# Side-chain choices for a minibinder against a grapevine sulfotransferase

The surface this binder covers on a Vitis vinifera sulfotransferase centers on a helix near the target's N-terminus, where leucine and isoleucine side chains sit among polar ones. Beside it lie a glycine-rich loop and a few acidic residues. The binder has 90 residues and meets this surface with its second helix, its third helix and the loop between them.

Target sequence: MTIPLHGIILFQKHFQAEDEDVLIITSAKSGTTWLKALTFAIANRKDSPLTQSPLLTTSPHQLVRFLEYDLYYMKSEYSDLQDLPRPRFLATHLPYELLPPSIKDSKCRIVYMCRNPVDKFISLWHFVNHNRPEPLQPDSLEAGLEMVCKGIEGCGPYWDHVLGYWRMSRERPEKVLFLKYEDLKKDIICQLKRLAHFLGVPFSEEEERQGMIEEISRLCSLDSLKNLEVNMNGMHTSGLKNSSFYRKGEVGDWVNYVTPSMAERIENAFEEKLSGSGLSFKMSCNTKKEDN

Starting binder sequence: SAEFVRKLQVLKTLAQRLSRDARRKGKPVAQELKDYGDVIGVIKRVAEKYGDQFLPYPQRQILEIHDYLRRVALENGLNAELADEARRQL

Here is the predicted structure of the unmutated complex.
């Protein structure tokens, strides 16, 4: 899906952030659907039990609206922004440098998630090919790999997108929470606690004892979401089927599509750009046990 | 490349010229056109860092912005020839 420049301009020009707003920010195919569901479920647990969650009947993309495309570019939904319940849960793919000034100047919170670049590349490749009017040839995978290694992709280069939010999460940890997709897959309980705390709705000891975090994790799992009727059969406002947002969620799926040499090319390009930042995809967690 | 940045500058200048025309004619759209041009300036500064790697289909995006500015000019009785002049530079 292309991020239209006109939509970016309208978003930049017109968006007024509220201090209670929560922005979910990713580069394309970095786990957006999953993060929207998790964030909504955590917040909405205060309003209704999970057995009555809107996630059971409404797509995460409808519950957490996409700013530059859904709300500003597709004019028909512009008025919905003012009618959303507070706090507003909104999404964007923009790099930090392109966020409207009101976001930077407000106390709104940003939840950012990145994904290792090899798995992201494969997920994006499948998404683009599946949703084209005419199929691309399979050997265009090598062309796409070359583009990714050069930093050519929507709102790319991806390393600059990631580094922008990484730096801000270190400078202003109260404004930007930085998550890795792989860390969520490794220890969802720990990461959901971080997310809930960041959002100002930490899990109580009673909720933890009663298995609330585990229930949220199950509700928002790929298997649970993709098998809901709205997600199997419904349509997104873009005209894409809701089912197109649910593929594999596995870490390391790239081994089924690219050689180790191809993966290394992407990894080397990213590690070069990330050098000195304190961030690496080759080490998804610190080996120190106490720092977990 | 420098080509995408150049085209963004052409579009920023067009928005500024249409804004001045609108102000001269007492049209309320003048401020909207000025602000639109200012945001193009922000995007241009980001593009100076990344070139056209920043967006897919950069020429299509440039032409969509031009089409929008031309439509605004026509709808508000502004000098659409400014948009035609800019188009030849894109």
């Amino acid at each position: 899906m292309t991020i239209p420049l006109h939509g970016i301009i309208l978003f930049q020009k017109h968006f007024q952030a509220e201090d209670e707003d929560v922005l979910i920010i990713t580069s394309a195919k970095s786990g957006t659907t999953w993060l929207k569901a998790l964030t909504f479920a955590i917040a909405n647990r205060k309003d209704s039990p999970l057995t009555q969650s809107p996630l059971l009947t409404t797509s995460p993309h409808q519950l957490v609206r996409f700013l530059e495309y859904d709300l500003y570019y597709m004019k028909s939904e512009y008025s919905d922004l003012q009618d959303l319940p507070r706090p507003r849960f909104l999404a964007t793919h923009l790099p930090y440098e392109l966020l409207p000034p009101s976001i930077k100047d407000s106390k709104c919170r940003i939840v950012y998630m990145c994904r290792n670049p090899v798995d992201k590349f494969i997920s994006l490749w499948h998404f683009v090919n599946h949703n084209r009017p005419e199929p691309l040839q399979p050997d265009s995978l090598e062309a796409g790999l070359e583009m990714v290694c050069k930093g050519i992709e929507g709102c790319g280069p991806y390393w600059d997108h990631v580094l922008g939010y990484w730096r801000m999460s270190r400078e202003r940890p109260e404004k930007v929470l930085f998550l890795k997709y792989e860390d969520l897959k490794k220890d969802i309980i720990c990461q959901l606690k971080r997310l809930a705390h960041f959002l100002g709705v930490p899990f109580s000891e009673e909720e933890e004892r009663q298995g609330m975090i585990e229930e949220i994790s199950r509700l928002c799992s790929l298997d649970s979401l993709k098998n809901l009727e709205v997600n199997m059969n419904g349509m997104h406002t873009s005209g894409l089927k809701n089912s197109s947002f649910y593929r594999k969620g596995e870490v390391g799926d790239w081994v089924n599509y690219v050689t180790p040499s191809m993966a290394e090319r992407i990894e080397n390009a990213f590690e070069e750009k990330l050098s000195g930042s304190g961030l690496s995809f080759k080490m998804s967690c610190n080996t120190k046990k106490e720092d977990n | 490349s420098a080509e995408f940045v150049r085209k963004l500058q052409v579009l920023k200048t067009l928005a500024q010229r249409l804004s001045r025309d609108a102000r001269r004619k007492g049209k309320p759209v003048a401020q909207e056109l000025k602000d639109y041009g200012d945001v193009i300036g922000v995007i241009k500064r980001v593009a100076e860092k990344y070139g056209d790697q920043f967006l897919p289909y950069p020429q299509r995006q440039i032409l969509e912005i031009h089409d929008y500015l031309r439509r605004v000019a026509l709808e508000n009785g502004l000098n659409a020839e400014l948009a035609d002049e800019a188009r030849r530079q894109l």

All the structures and binding outcomes here are predicted by computation, and none has been measured. Each mutant is made from the working design, meaning the best design so far, and compared with it.

## I62V

Binder residue I62, in helix 3, has no consistent contact with the target, and valine shortens it by one carbon. The mutant ranks about the same as the starting sequence, which remains the working design. V62 makes no steady contact either, so the missing carbon probably has little bearing on the interface.

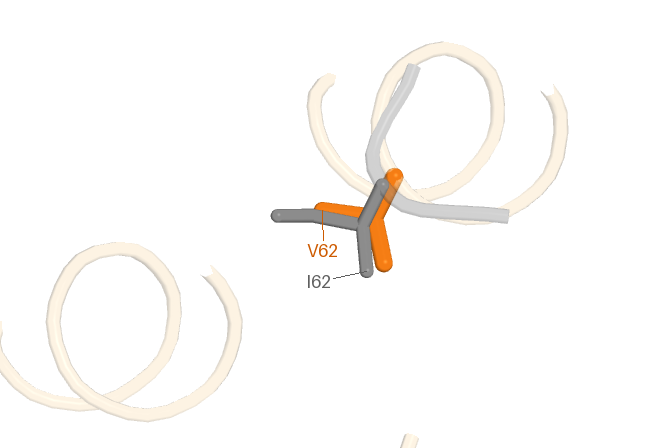
I62V, with the old side chain in gray and the new one in orange; target residues, blue in the close-ups, are too distant to be drawn here. Here and below, any dashes link polar atoms that lie close in one sampled model; some don't hold up in repeat predictions, and the text doesn't count them.

## Y36L

In binder helix 2, Y36 hydrogen-bonds to target H6 and lies against H6 and I9. Leucine keeps the position hydrophobic but has neither the ring nor the hydroxyl.

This mutant is predicted to bind worse, and Y36 stays. The prediction does not settle on a reliable placement for the binder, so there are no new contacts to interpret. Losing the tyrosine's hold on H6 is a plausible cause.

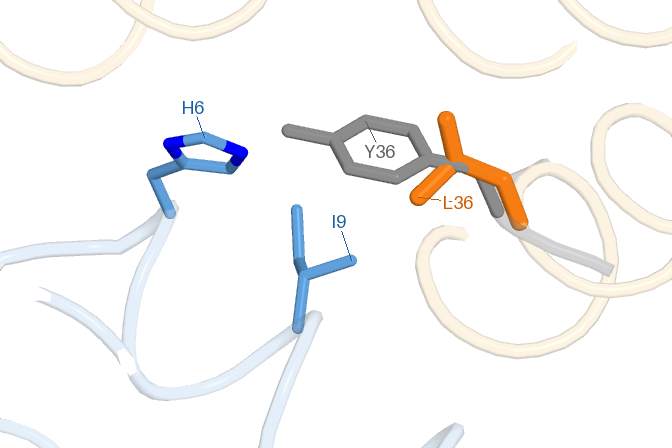
Y36L, shown with target H6 and I9.

## I65V

The binder's I65 reaches from helix 3 to L5, H6 and I9 on the target's N-terminal helix. Trimmed to valine, it comes out far ahead in the prediction, and I65V enters the working design.

V65 touches the same three residues. Elsewhere, binder I40 now meets target I9 and binder Q53 meets target P157, while binder P56 loses target T2. The smaller side chain may let the binder settle more snugly against the target helix, which would account for changes so far from the mutation.

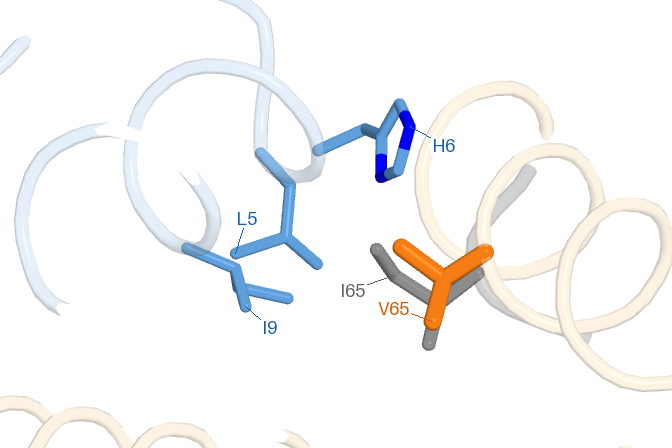
I65V beside target L5, H6 and I9.

## I40L

I40, in binder helix 2, now rests against target I9. Leucine has the same size but branches one carbon farther from the backbone. The mutation is computed to be strongly unfavorable, so isoleucine is kept.

L40 still touches I9, and the contacts alone don't explain the drop. One possibility is that the space between the helices suits the shape of isoleucine much better.

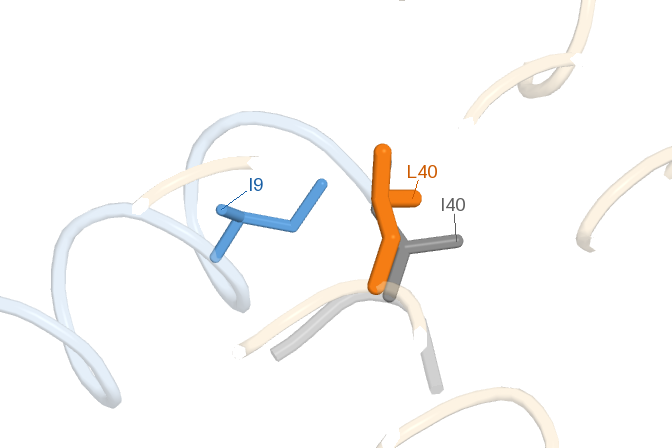
I40L next to target I9.

## Y57P

Y57 sits in the binder's loop without a steady target contact. Proline replaces its large aromatic side chain with a small ring that constrains the backbone. The mutant ranks far better and becomes the working design, now carrying I65V and Y57P.

P57 itself only grazes target L5, but its neighbors gain contacts. Binder Q53 forms a backbone-to-backbone hydrogen bond with target E153, and binder L55 reaches target M147. Farther away, binder E32 gains a hydrogen bond to target H14. A reasonable inference is that replacing the tyrosine lets the binder's loop lie better along the target's loop.

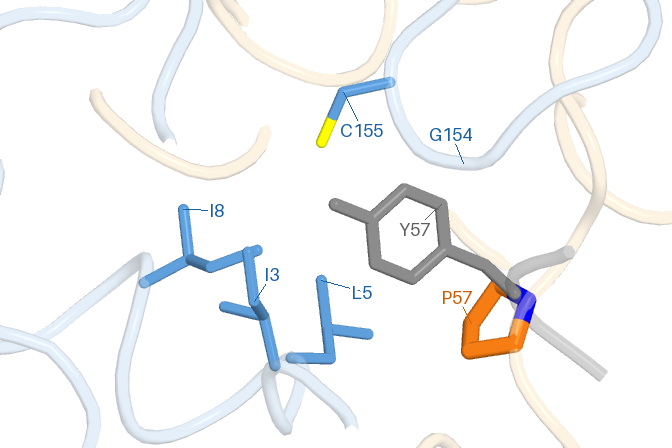
Y57P with target I3, L5, I8, G154 and C155.

## E32K

On binder helix 2, E32 lies against target K13, forms a salt bridge with it and hydrogen-bonds to H14. Lysine reverses the charge. Predicted binding is essentially unchanged, and the working design keeps E32.

K32 just brushes K13, and both polar interactions are gone, while binder Q61 gains a hydrogen bond to target T2. The salt bridge probably contributes little, as is common where water competes for charged groups.

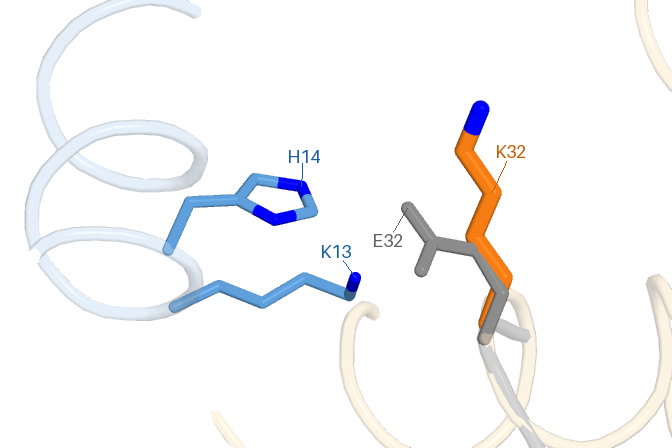
E32K near target K13 and H14.

## V39A

Binder V39, also in helix 2, contacts target I9, Q12 and K13. Alanine cuts it back to a single methyl group. This mutant is predicted to bind better, so V39A joins I65V and Y57P in the working design.

A39 touches only I9. Binder I43 now reaches target I8 and binder Q61 hydrogen-bonds to target T2, although binder E32 loses its bond to target H14. As at position 65, less bulk may allow a closer fit around the target helix, even though the mutated residue itself touches less.

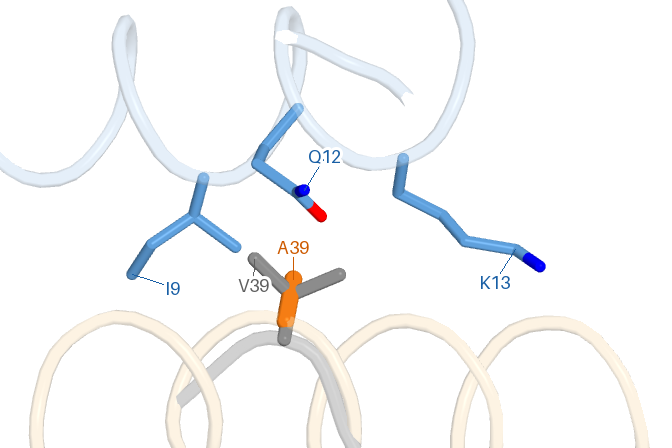
V39A facing target I9, Q12 and K13.

## D35E

D35 in binder helix 2 sits against target K13, and glutamate carries the same charge one carbon farther out. The two versions finish about level in the prediction, so D35 stays.

E35 touches K13 without forming a salt bridge, and the hydrogen bond from binder Q61 to target T2 is lost. The extra reach appears to offer nothing useful.

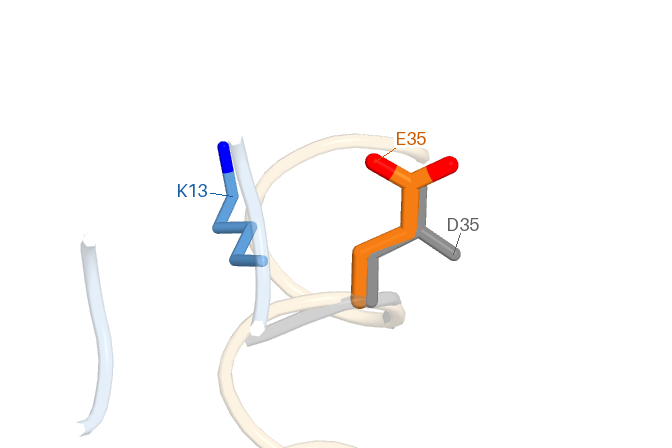
D35E alongside target K13.

## V46L

Farther along binder helix 2, V46 contacts target L98. Substituting the larger leucine leaves the ranking about where it was, and the mutation is not carried forward.

L46 touches target E97 as well as L98, while binder Y50 stops packing against E97. One binder residue seems to take over a contact from another, with little net effect.

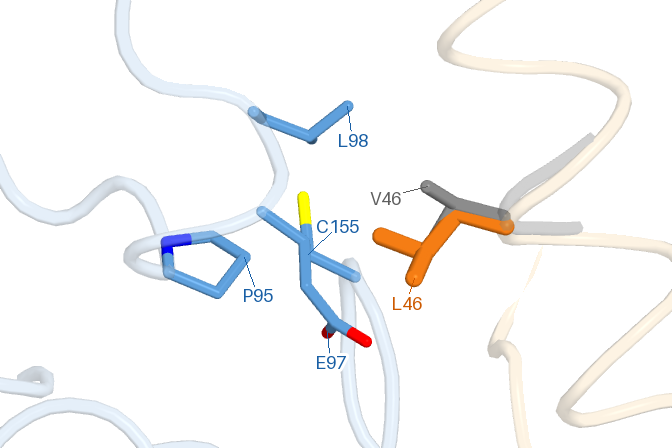
V46L with target P95, E97, L98 and C155.

## Y36N

In the working design, binder Y36 hydrogen-bonds to target H6 and spreads across H6, I9 and L10. Asparagine can also hydrogen-bond, but it is much shorter and more polar. The mutant comes out far behind in the prediction, and tyrosine is retained.

N36 makes only glancing contact with target I9 and K13. Binder Y50 also loses target G156, and binder Q53 loses both target G151 and its hydrogen bond to the K150 backbone, though binder F54 gains target L98. Together with Y36L, this suggests that the site needs tyrosine's reach and broad ring, perhaps with its hydroxyl. Neither mutant separates those features.

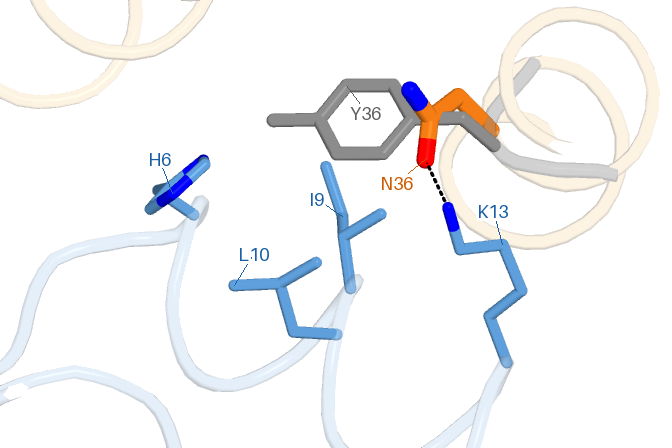
Y36N among target H6, I9, L10 and K13.

## P58S

P58, in the binder's loop, rests on target T2. Serine makes the position more polar and more flexible. The mutation is computed to be about neutral, leaving P58 in place.

S58 hardly reaches T2, and binder Q61 loses contact with target P4. Neither those contacts nor proline's stiffness here appears to matter much.

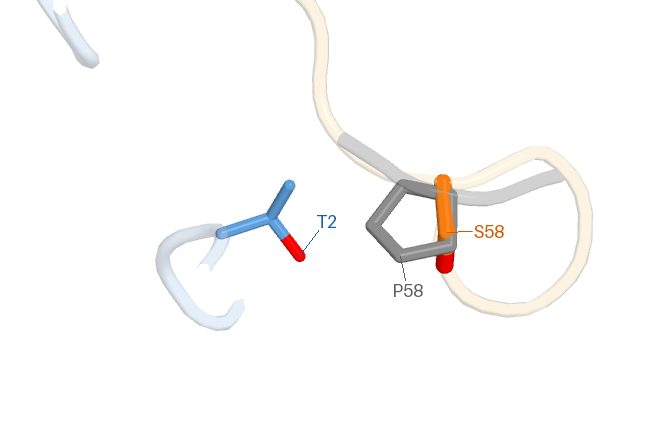
P58S beside target T2.

## V46F

Here binder V46, whose target contact is L98, becomes a bulky aromatic. The mutant ranks neither clearly better nor worse, and valine stays.

F46 covers target P95, E97, L98 and C155. In exchange, binder Y50 loses its packing with target E97 and G156, and binder F54 loses target C155. As with leucine, the larger residue seems to compete with its neighbors for surface they already cover.

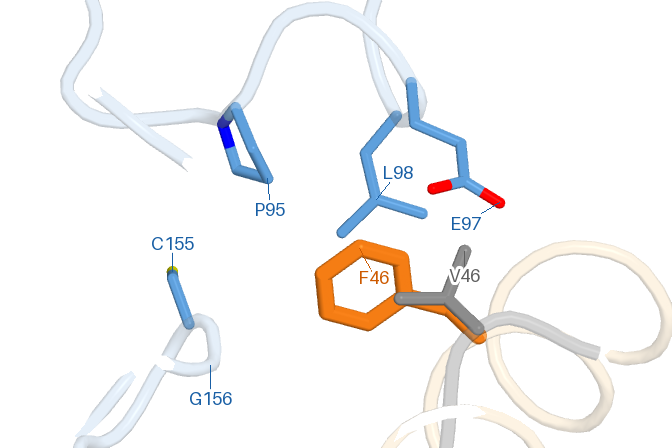
V46F with target P95, E97, L98, C155 and G156.

## P57I

Binder P57 now sits against target L5. Isoleucine keeps a nonpolar side chain in this loop position while lifting the backbone constraint. The mutant is predicted to bind about as well, and the working design keeps proline.

I57 also contacts L5, while binder L55 loses target M147. Since isoleucine serves comparably, the earlier gain from Y57P probably owes more to exchanging tyrosine for a smaller aliphatic residue than to proline's rigidity.

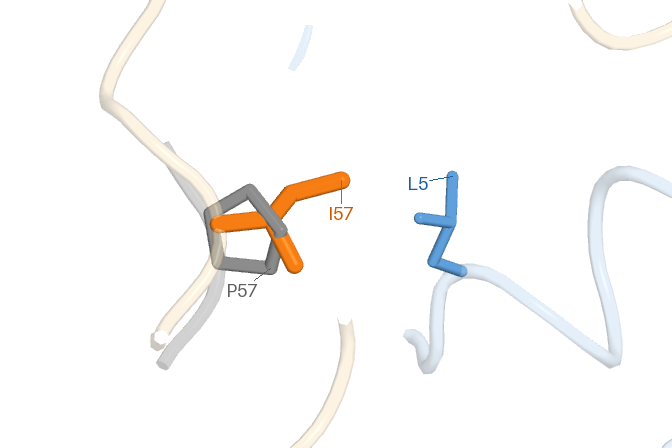
P57I next to target L5.

## F54W

F54, in the binder's loop, contacts target C155, and tryptophan enlarges its aromatic surface. The prediction shows no real preference, so F54 remains.

W54 touches target L98 and G154 in addition to C155. There appears to be room for the larger ring, but the added contacts bring no computed advantage.

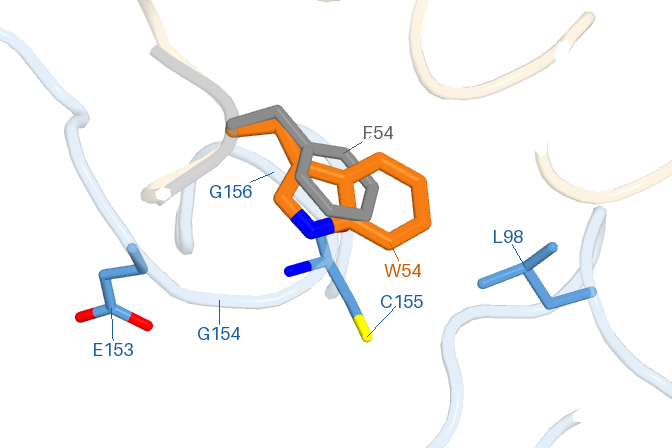
F54W with target L98, E153, G154, C155 and G156.

## Y50K

Near the end of binder helix 2, Y50 hydrogen-bonds to target E97 and lies across E97, G156, P157 and D160. Lysine swaps the ring for a flexible, positively charged chain. The ranking holds roughly steady, and Y50 is kept.

K50 forms salt bridges with target E97 and D160, but neighboring binder K49 loses its own bridge to E97. Binder E32 regains its hydrogen bond to target H14, and binder F54 meets target L98. The new charge pairs plausibly make up for the lost ring packing and the K49 bridge without exceeding them.

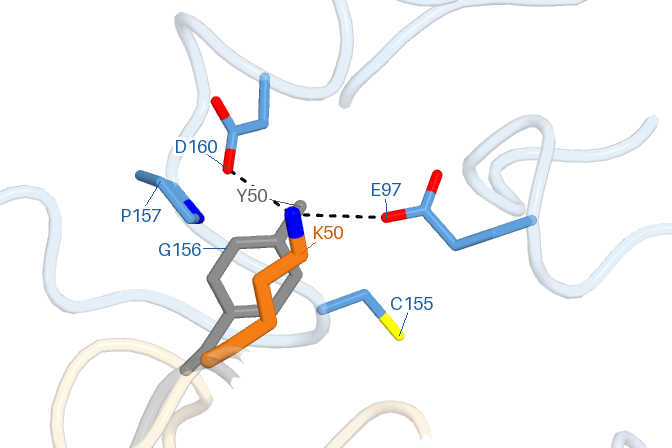
Y50K near target E97, C155, G156, P157 and D160.

## F54I

Binder F54, which rests against target C155, is changed to isoleucine, a smaller hydrophobic residue with no ring. Predicted binding stays much the same, and the working design is unchanged.

I54 keeps the C155 contact, while binder Q53 loses target G151. With phenylalanine, tryptophan and isoleucine ranking alike, the position seems to accept a range of hydrophobic shapes.

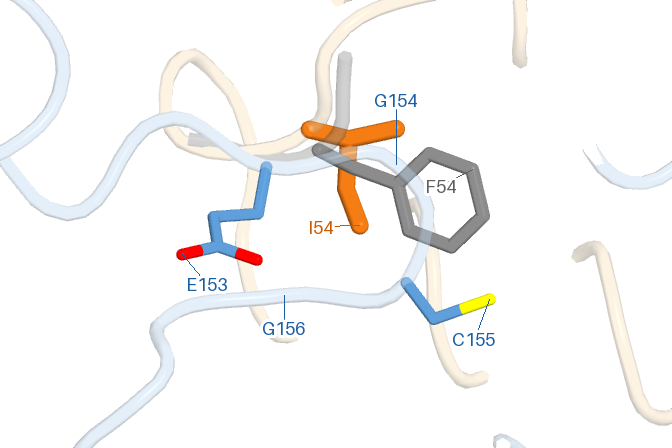
F54I alongside target E153, G154, C155 and G156.

## The design with V39A, Y57P and I65V

The best design of the series carries these three mutations. It ranks far better than the start, and its interface is predicted with confidence.

Final binder sequence: SAEFVRKLQVLKTLAQRLSRDARRKGKPVAQELKDYGDAIGVIKRVAEKYGDQFLPPPQRQILEVHDYLRRVALENGLNAELADEARRQL

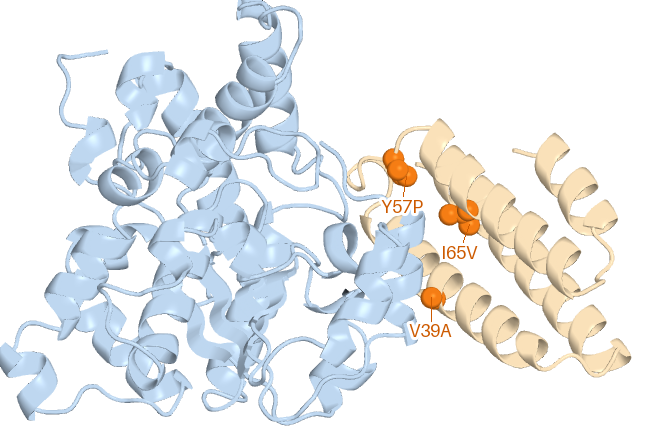
The whole final complex, with the target in pale blue, the binder in pale orange and the side chains changed by V39A, Y57P and I65V as orange spheres.

## What this target wants from a binder

The predictions favor a close fit around L5, H6 and I9 of the target's N-terminal helix. On the binder, that means tyrosine at 36 to cover H6, I9 and L10, isoleucine at 40 against I9, and compact nonpolar residues nearby: alanine at 39 and valine at 65. The choices to avoid are leucine or asparagine at 36, leucine at 40, and the larger valine at 39 or isoleucine at 65.

In the binder's loop, the predictions favor proline or isoleucine over tyrosine at 57. In the final model, binder Q53 and L55 pair their backbones with target E153, while binder I43 and Q61 add contacts around target L5. These four binder positions are not varied, so their preferences remain open.

Binder positions 32, 35, 46, 50, 54, 58 and 62 tolerate the substitutions tried, and extra bulk or new salt bridges among them bring no predicted gain. What the predictions reward is side chains sized to fit the target helix, together with a binder loop that can lie along the target's own.